Biochemist: The target is the globin domain of the flavohemoprotein from Xylella fastidiosa, and the site is a mostly helical surface, addressed by an 83-residue minibinder.

Target sequence: SFSPHTITLIKSTVPLLAEHGTTIIEAMYHRLFEDPQIEALFNQANQKNGTQIHALAGAILAYARNIDNPGVLASAIERIAQKHVGYAIHPEHYPHVATALLGAIKKVLGDVATSEVLEAWGEAYWFIANLLKDREA

Starting binder: MSEAERRRERLLEKVDRRLDEFDDKVEEYLERQGTGGIDYEVLERIKQEILEKHPDEAEDEREEQILAAQLTIVGAAWALYLN

Predicted starting complex, target first:
Amino acid sequence: SFSPHTITLIKSTVPLLAEHGTTIIEAMYHRLFEDPQIEALFNQANQKNGTQIHALAGAILAYARNIDNPGVLASAIERIAQKHVGYAIHPEHYPHVATALLGAIKKVLGDVATSEVLEAWGEAYWFIANLLKDREA
Amino acid sequence: MSEAERRRERLLEKVDRRLDEFDDKVEEYLERQGTGGIDYEVLERIKQEILEKHPDEAEDEREEQILAAQLTIVGAAWALYLN
């Protein structure tokens, strides 16, 4: 589990994630789409109606709200890994997603996104990413 | 095993059943529509239908929030998978 310090930092961003989550995801996709290989994995995030953007914003908020006990989300994570093996992101691409997400958080949250906050989100991201990598390998 | 561990196991079993129902409803929608995409509003509607169908299954508000969070996360996986 995450340290109390990391939990506190992640939880402190929850109100801003609730307010700015779709903007964060839009910024993340903008950064990702600079790499066409990565863009192909997300199957055109410019889908009509912004379904991926809204859905991911909701998922990140749900994760942040439960960061003190991420094991309660294990069923959803395991189901994602097992059901989506054929279209899973290759392990070498997870660092690109991390960079894009952290850059988006820094850009959108501004002064709130201190180095400590970004480090906490990096830990939170890699916890999920490593679970997915282990199931998909 | 502690009482807390048993309660958590019961919660996760309830969550698994609700997630199975969610996946089934998404698959049923896709078969009916004949397309590869699903709108965010449809994912949210399916989530709410599941939450409303089983109002007495959650032992408290925290369990309901955990179920809703897991449905939200699986819905996002569907959005990424289909789109």
């Amino acid at each position: 589990s995450f340290s109390p310090h990391t939990i506190t930092l992640i939880k402190s961003t929850v109100p801003l994630l609730a307010e700015h989550g779709t903007t964060i995801i839009e910024a993340m996709y903008h950064r990702l789409f600079e790499d066409p290989q990565i863009e192909a994995l997300f199957n055109q995030a410019n889908q009509k109606n912004g379904t991926q953007i809204h859905a991911l914003a909701g998922a990140i908020l749900a994760y942040a709200r439960n960061i003190d006990n991420p094991g309660v989300l294990a069923s959803a994570i395991e189901r994602i890994a097992q059901k989506h093996v054929g279209y899973a992101i290759h392990p070498e691409h997870y660092p690109h997603v991390a960079t894009a997400l952290l850059g988006a958080i820094k850009k959108v949250l501004g002064d709130v996104a201190t180095s400590e906050v970004l480090e906490a989100w990096g830990e939170a991201y890699w916890f999920i990413a490593n679970l997915l990598k282990d199931r998909e390998a | 095993m502690s009482e807390a561990e048993r309660r958590r196991e019961r919660l996760l079993e309830k969550v698994d059943r609700r997630l199975d129902e969610f996946d089934d409803k998404v698959e049923e929608y896709l078969e009916r529509q004949g397309t590869g995409g699903i709108d965010y509003e449809v994912l949210e509607r399916i989530k709410q239908e599941i939450l409303e169908k089983h109002p007495d299954e959650a032992e408290d508000e925290r369990e309901e929030q955990i179920l809703a969070a897991q449905l939200t996360i699986v819905g996002a996986a569907w959005a990424l998978y289909l789109n």

How do the two meet?

Structural biologist: Every structure and outcome here is computed, with nothing measured in a lab. Binder helix 3 lies across target Ala55, Leu56, Ala59, Leu73, Ala76 and Ile80. From helix 1, binder Asp16, Asp20 and Asp23 form salt bridges with target Arg79.

Biochemist: Each variant swaps binder residues in the baseline, the best design so far. What about Gln70Asn, in helix 3? The glutamine hydrogen-bonds to the backbone of target Val72 and Ala76 and rests against Leu73 and Ala76.

Structural biologist: It ranks far higher and becomes the baseline. Asn70 keeps those contacts, while binder Ile38 and Ala79 gain backbone hydrogen bonds to target Asn46. The shorter amide may let the helix settle closer while reaching the same partners.

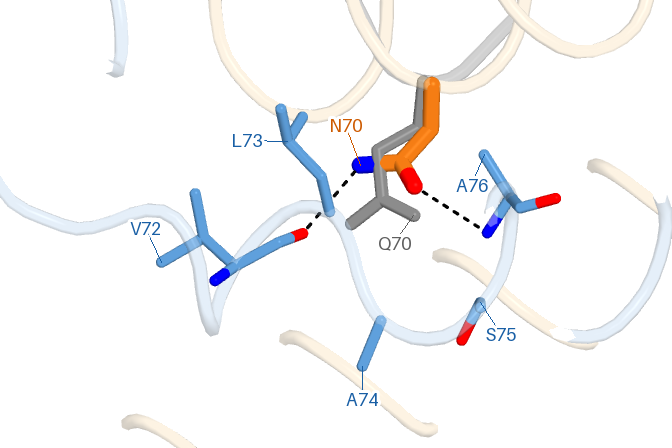
Gln70Asn, with the old side chain gray, the new one orange, and target Val72 through Ala76 blue. Throughout, dashed lines are the polar contacts of just the one model drawn; the text goes by what most predictions agree on, which may be fewer bonds.

Biochemist: And Ile38Gly/Asn70Val/Ala76Met/Trp78Glu? The backbone of loop residue Ile38 bonds to target Asn46 and Thr51, Asn70 holds the target backbone, and binder Ala76 and Trp78 meet target Ala55 and Lys83, respectively.

Structural biologist: Predicted affinity decreases sharply, and the binder cannot be placed reliably. Valine cannot make the amide's hydrogen bonds, and methionine may crowd a tight spot, but no single swap can be blamed.

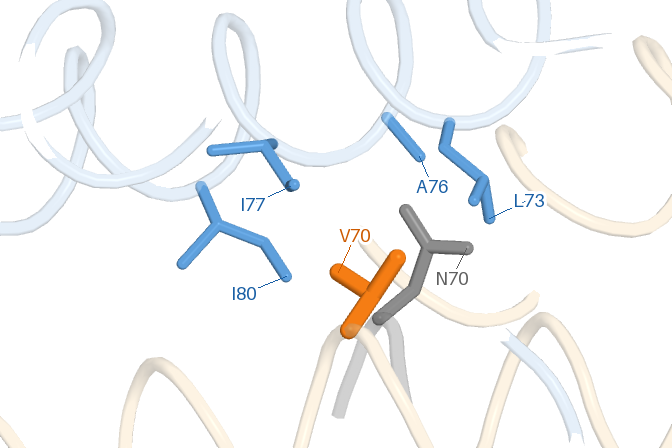
Asn70Val near target Leu73, Ala76, Ile77 and Ile80, with the old binder overlaid on the new pose.

Biochemist: Take Ile38Thr/Arg62Trp/Tyr81Gln/Asn83Leu. Ile38 has those backbone bonds, Arg62 hydrogen-bonds to target Asn66, and Tyr81 and Asn83 both contact target Tyr87.

Structural biologist: The set is predicted to be neutral, so it is not kept. Thr38 preserves the bonds, Trp62 meets target Val72, Gln81 bonds to target Gln44, and Leu83 touches target Lys83, which binder Trp78 releases. Gains and losses may cancel.

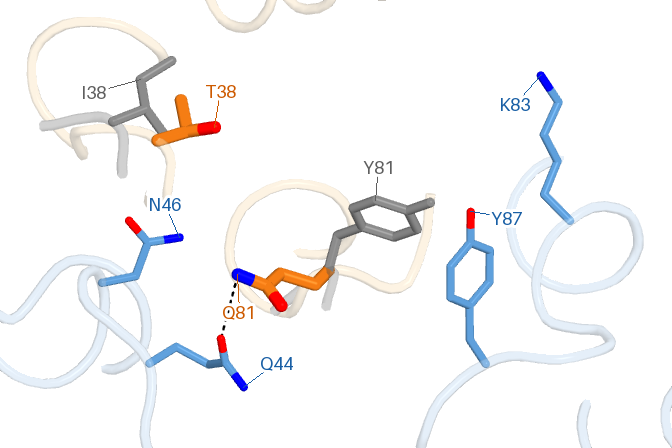
Tyr81Gln and Ile38Thr with target Gln44, Asn46, Lys83 and Tyr87.

Biochemist: What does Leu12Phe do in helix 1, where the leucine grazes target Gly71, Val72 and Ser75?

Structural biologist: The ranking hardly moves. The ring is just as peripheral, so extra bulk probably buries little, and binder Asp16 loses its salt bridge to target Arg79.

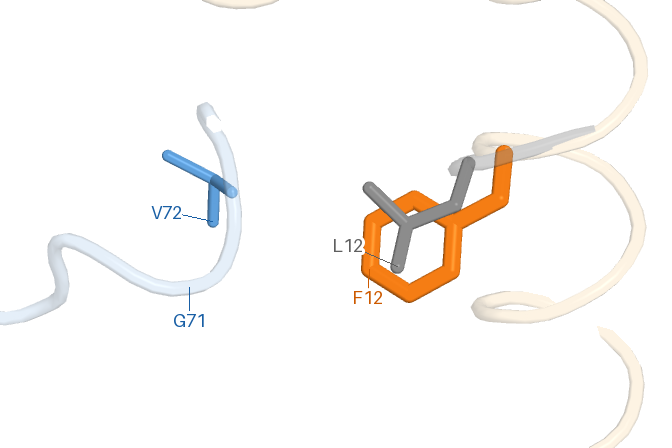
Leu12Phe beside target Gly71 and Val72.

Biochemist: How about Leu80Met, late in helix 3? The leucine sits against target Gln52 and Leu56, with a main-chain bond to Asn43.

Structural biologist: Predicted affinity is essentially unchanged. Methionine keeps that bond and the contact with target Leu56, trading Gln52 for Phe42. Either hydrophobic side chain seems to fit.

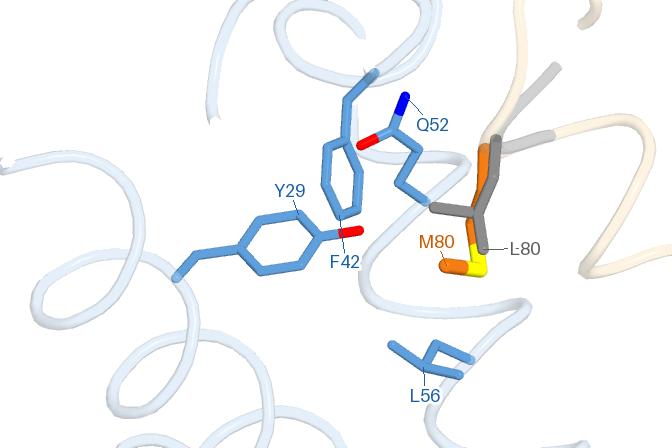
Leu80Met among target Tyr29, Phe42, Gln52 and Leu56.

Biochemist: Next door is Ala79Thr. The alanine touches target Thr51 and Gln52, and its backbone bonds to Asn46 and Gln52.

Structural biologist: It ranks level with the baseline. Threonine adds packing against target Asn46, but binder Leu80 comes off target Leu56, perhaps offsetting that.

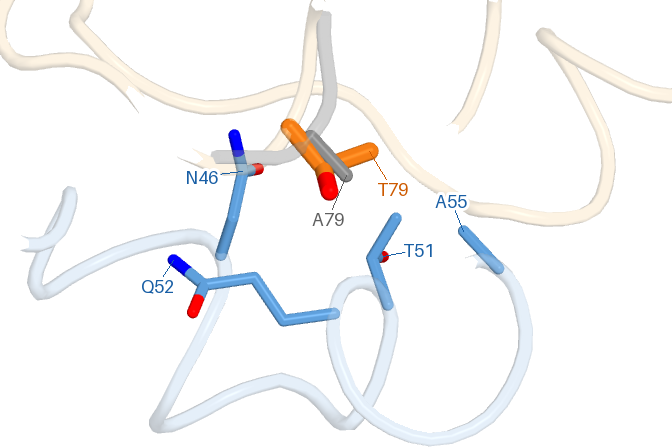
Ala79Thr with target Asn46, Thr51, Gln52 and Ala55.

Biochemist: Asp23Tyr replaces one of the acids paired with target Arg79. What follows?

Structural biologist: It is expected neither to help nor to hurt. Tyrosine lies against target Arg79, Lys83 and His84 and hydrogen-bonds to the histidine, which plausibly compensates for the salt bridge.

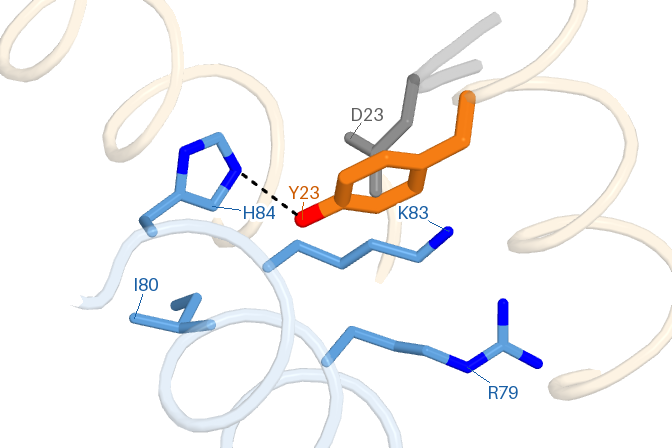
Asp23Tyr with target Arg79, Ile80, Lys83 and His84.

Biochemist: And Arg8Asp, early in helix 1? The arginine only brushes target Gly71 and Val72.

Structural biologist: The charge reversal is predicted to be neutral. Aspartate finds no lasting partner, suggesting that this position lies outside the working interface.

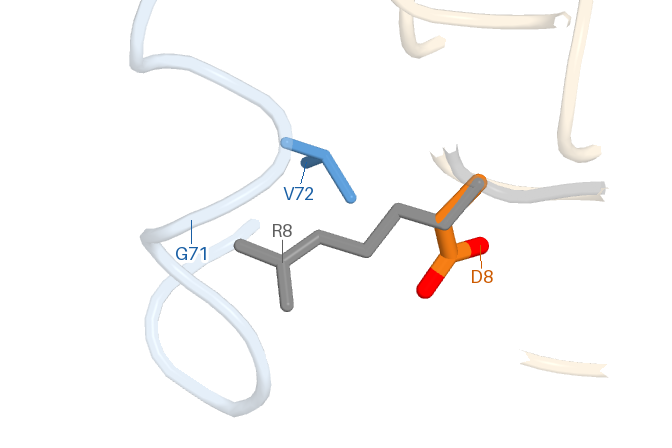
Arg8Asp near target Gly71 and Val72.

Biochemist: Consider Arg8Tyr/Glu13Ala/Val74Leu/Tyr81Lys. Arg8 is marginal, Glu13 has no stable target contact, Val74 in helix 3 touches target Ala76 and Arg79, and Tyr81 leans on target Tyr87.

Structural biologist: The variant ranks about the same. Tyr8 stays marginal and Ala13 unengaged, Leu74 retains only target Arg79, and Lys81 still reaches target Tyr87. Lysine's long carbon chain may stand in for the ring.

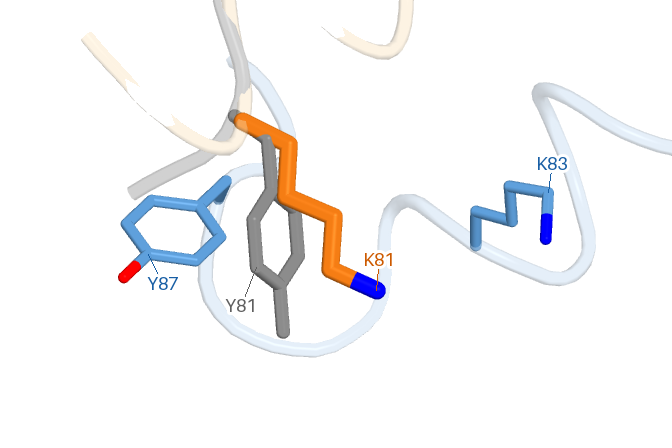
Tyr81Lys beside target Lys83 and Tyr87.

Biochemist: What happens with Leu19Asp? This helix 1 leucine nestles against target Ser75 and Arg79.

Structural biologist: That swap is predicted to be deleterious. Aspartate only skims target Ala76, Ile80 and Lys83. Despite some new contacts earlier in the helix, binder Asp16 loses its hydrogen bonds to target Ser75 and Arg79, and binder Asp20 its salt bridge. Leucine's nonpolar packing probably keeps those acids aligned.

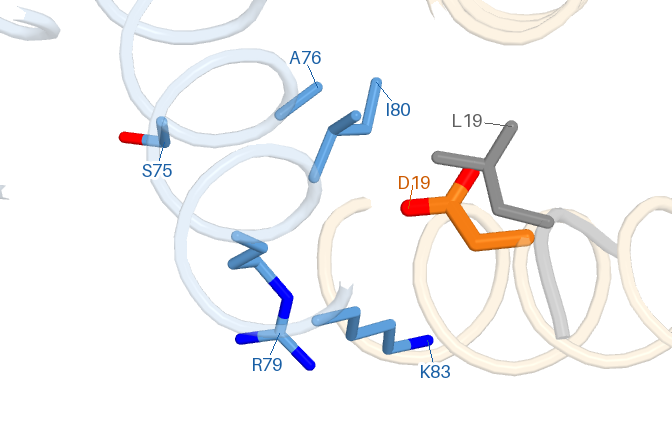
Leu19Asp with target Ser75, Ala76, Arg79, Ile80 and Lys83.

Biochemist: And Gln33Glu, at a helix 1 position with no persistent target contact?

Structural biologist: Predicted affinity increases slightly, and Glu33 joins Asn70 in the baseline. It has no steady partner either. Binder Leu19, Gln65 and Ala69 gain contacts with target Ala76, Asn66 and Ala62, respectively, while binder Ile38 and Ala79 lose backbone bonds. The contacts offer no clear explanation.

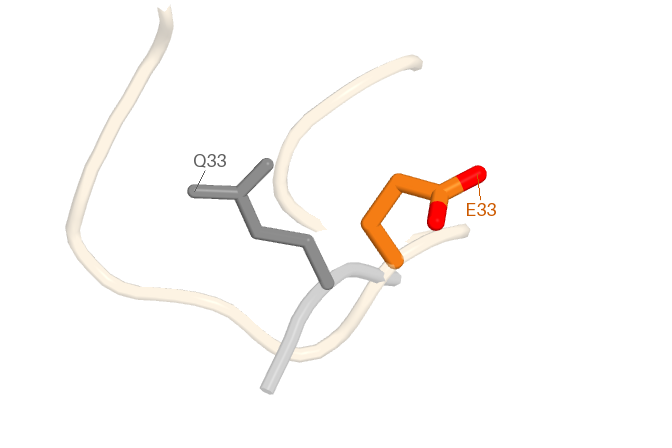
Gln33Glu, with no target residue near enough to draw.

Biochemist: What about Val74Leu alone? The valine still contacts target Ala76 and Arg79.

Structural biologist: No real change is predicted. Leucine again keeps only target Arg79, so a larger hydrophobe seems to offer nothing here.

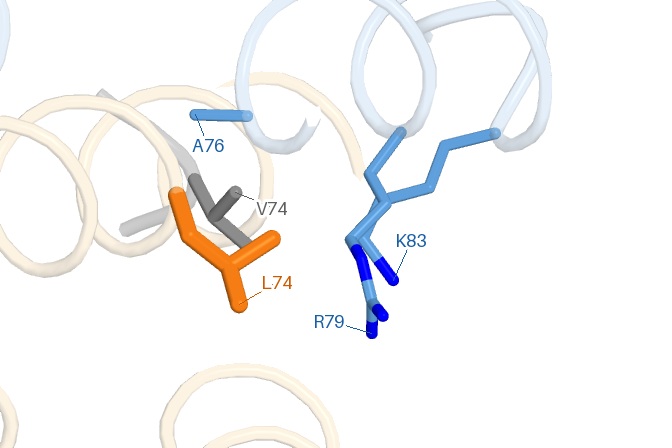
Val74Leu with target Ala76, Arg79 and Lys83.

Biochemist: Asn83Ser alters the binder's C-terminal residue, now in faint contact with target Asn46 and Gln52. How does it fare?

Structural biologist: It ranks alongside the baseline. Serine hovers near target Lys83 and Tyr87. Binder Gly36 and Ile38 gain backbone bonds while binder Asp23 and Arg62 each lose a salt bridge, possibly an even trade.

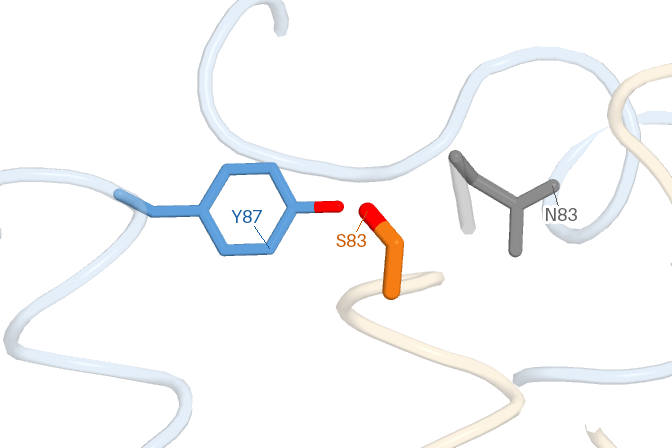
Asn83Ser near target Tyr87, with the old binder superposed on the new pose.

Biochemist: And Asn83Thr, replacing that same loosely held asparagine?

Structural biologist: Predicted affinity holds steady. Threonine hydrogen-bonds to target Asn43, but a bond at a presumably mobile chain end may be worth little.

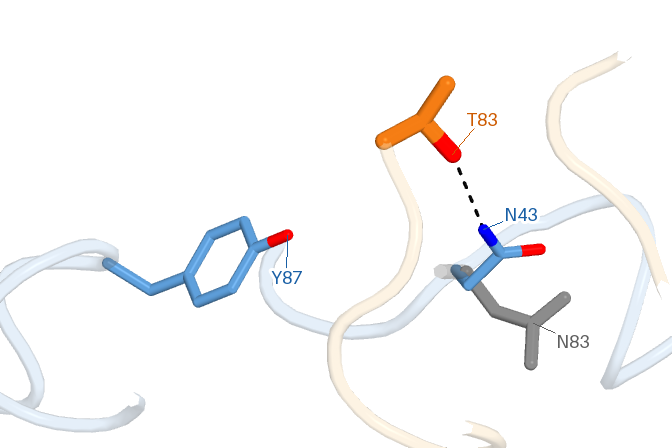
Asn83Thr near target Asn43 and Tyr87, with the old binder overlaid on the new pose.

Biochemist: Tyr81Phe removes the hydroxyl from a ring now resting on target Lys83 and His84. What is the effect?

Structural biologist: It is predicted to be neutral. Phenylalanine keeps both partners and adds target Phe42 and Tyr87, while polar contacts come and go elsewhere. The hydroxyl appears dispensable.

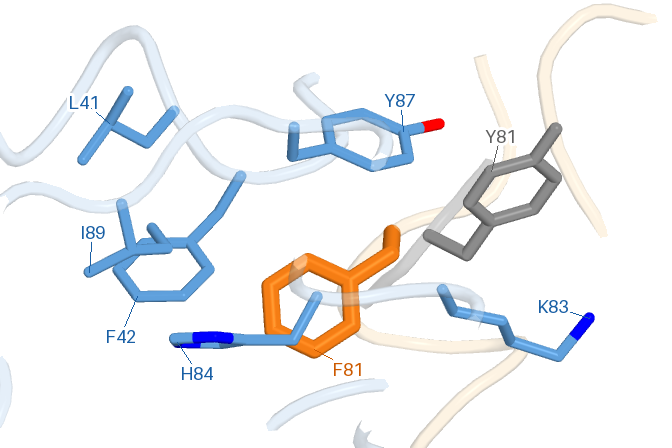
Tyr81Phe among target Phe42, Lys83, His84 and Tyr87.

Biochemist: What of Val15Ile/Gly37Thr/Glu64Ala/Val74Asn? Val15 in helix 1 grazes target Ser75, loop residue Gly37 and Glu64 in helix 3 lack steady target contacts, and Val74 sits on target Ala76 and Arg79.

Structural biologist: Together they are expected to help, and all four enter the baseline. Ile15 lightly touches target Val72 and Ser75, Asn74 skims target Ala76, Arg79 and Lys83, and Thr37 and Ala64 remain unengaged. These contacts do not explain the gain, and no swap can be credited alone.

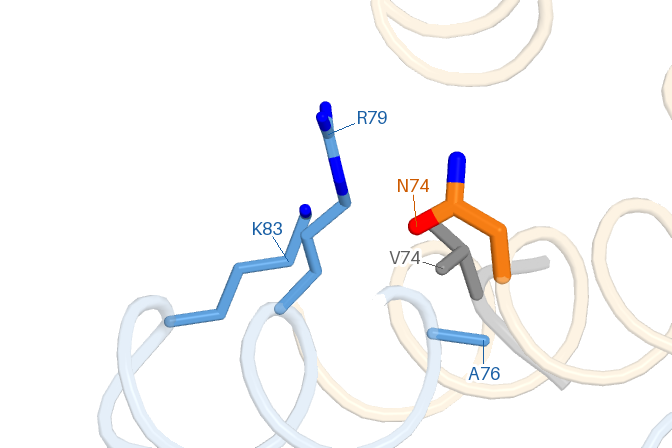
Val74Asn with target Ala76, Arg79 and Lys83.

Biochemist: And Ala69Asp, in helix 3? The alanine just reaches target Ala62, Asn66 and Leu73.

Structural biologist: It ranks about the same, so the baseline stands. Aspartate packs against target Ala62, pairs with Arg65 and hydrogen-bonds to Asn66, but binder Asn70 loses its hold on target Ala76. That loss, plus the cost of stripping water from a charge, may cancel the benefit.

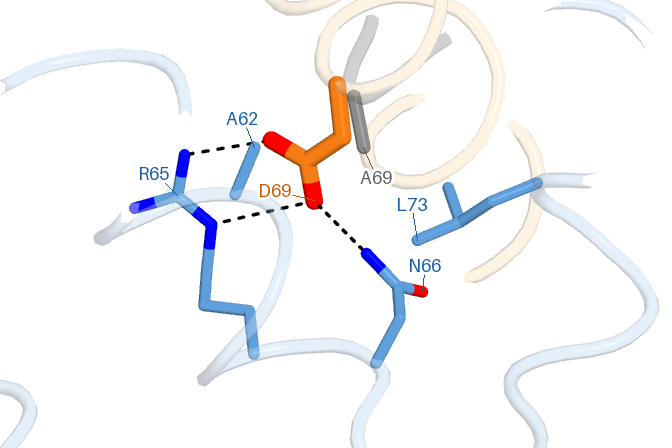
Ala69Asp with target Ala62, Arg65, Asn66 and Leu73.

Biochemist: Which design comes out on top?

Structural biologist: The one carrying Val15Ile/Gln33Glu/Gly37Thr/Glu64Ala/Gln70Asn/Val74Asn. It ranks far higher than the start, with a confidently predicted interface.

Its sequence is: MSEAERRRERLLEKIDRRLDEFDDKVEEYLEREGTGTIDYEVLERIKQEILEKHPDEAEDEREAQILAANLTINGAAWALYLN

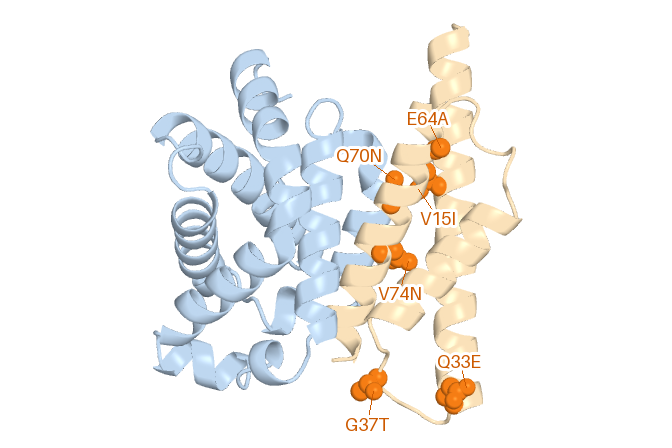
The final complex, with the target pale blue, the binder pale orange and side chains that differ from the start as orange spheres.

Biochemist: So what does this target want from a binder?

Structural biologist: The predictions favor a short amide, Asn70, bonded to the backbone of target Val72 and Ala76. Around it, binder Ile66, Thr72, Ile73, Ala76, Ala77 and Leu80 cover a largely nonpolar surface, with methionine also acceptable at 80. Binder Tyr40 lies against target Thr51, His54 and Ala55, and binder Trp78 against target Lys83, though most of these packing positions are never varied alone. On helix 1, the favored arrangement is a hydrophobic Leu19 amid acids at 16, 20 and 23 facing target Arg79, with tyrosine tolerated at 23.

Binder positions 8, 12, 81 and 83 look permissive, and extra contacts at the rim bring little predicted gain. The changes to avoid, on these predictions, are aspartate at 19 and the combination Ile38Gly/Asn70Val/Ala76Met/Trp78Glu.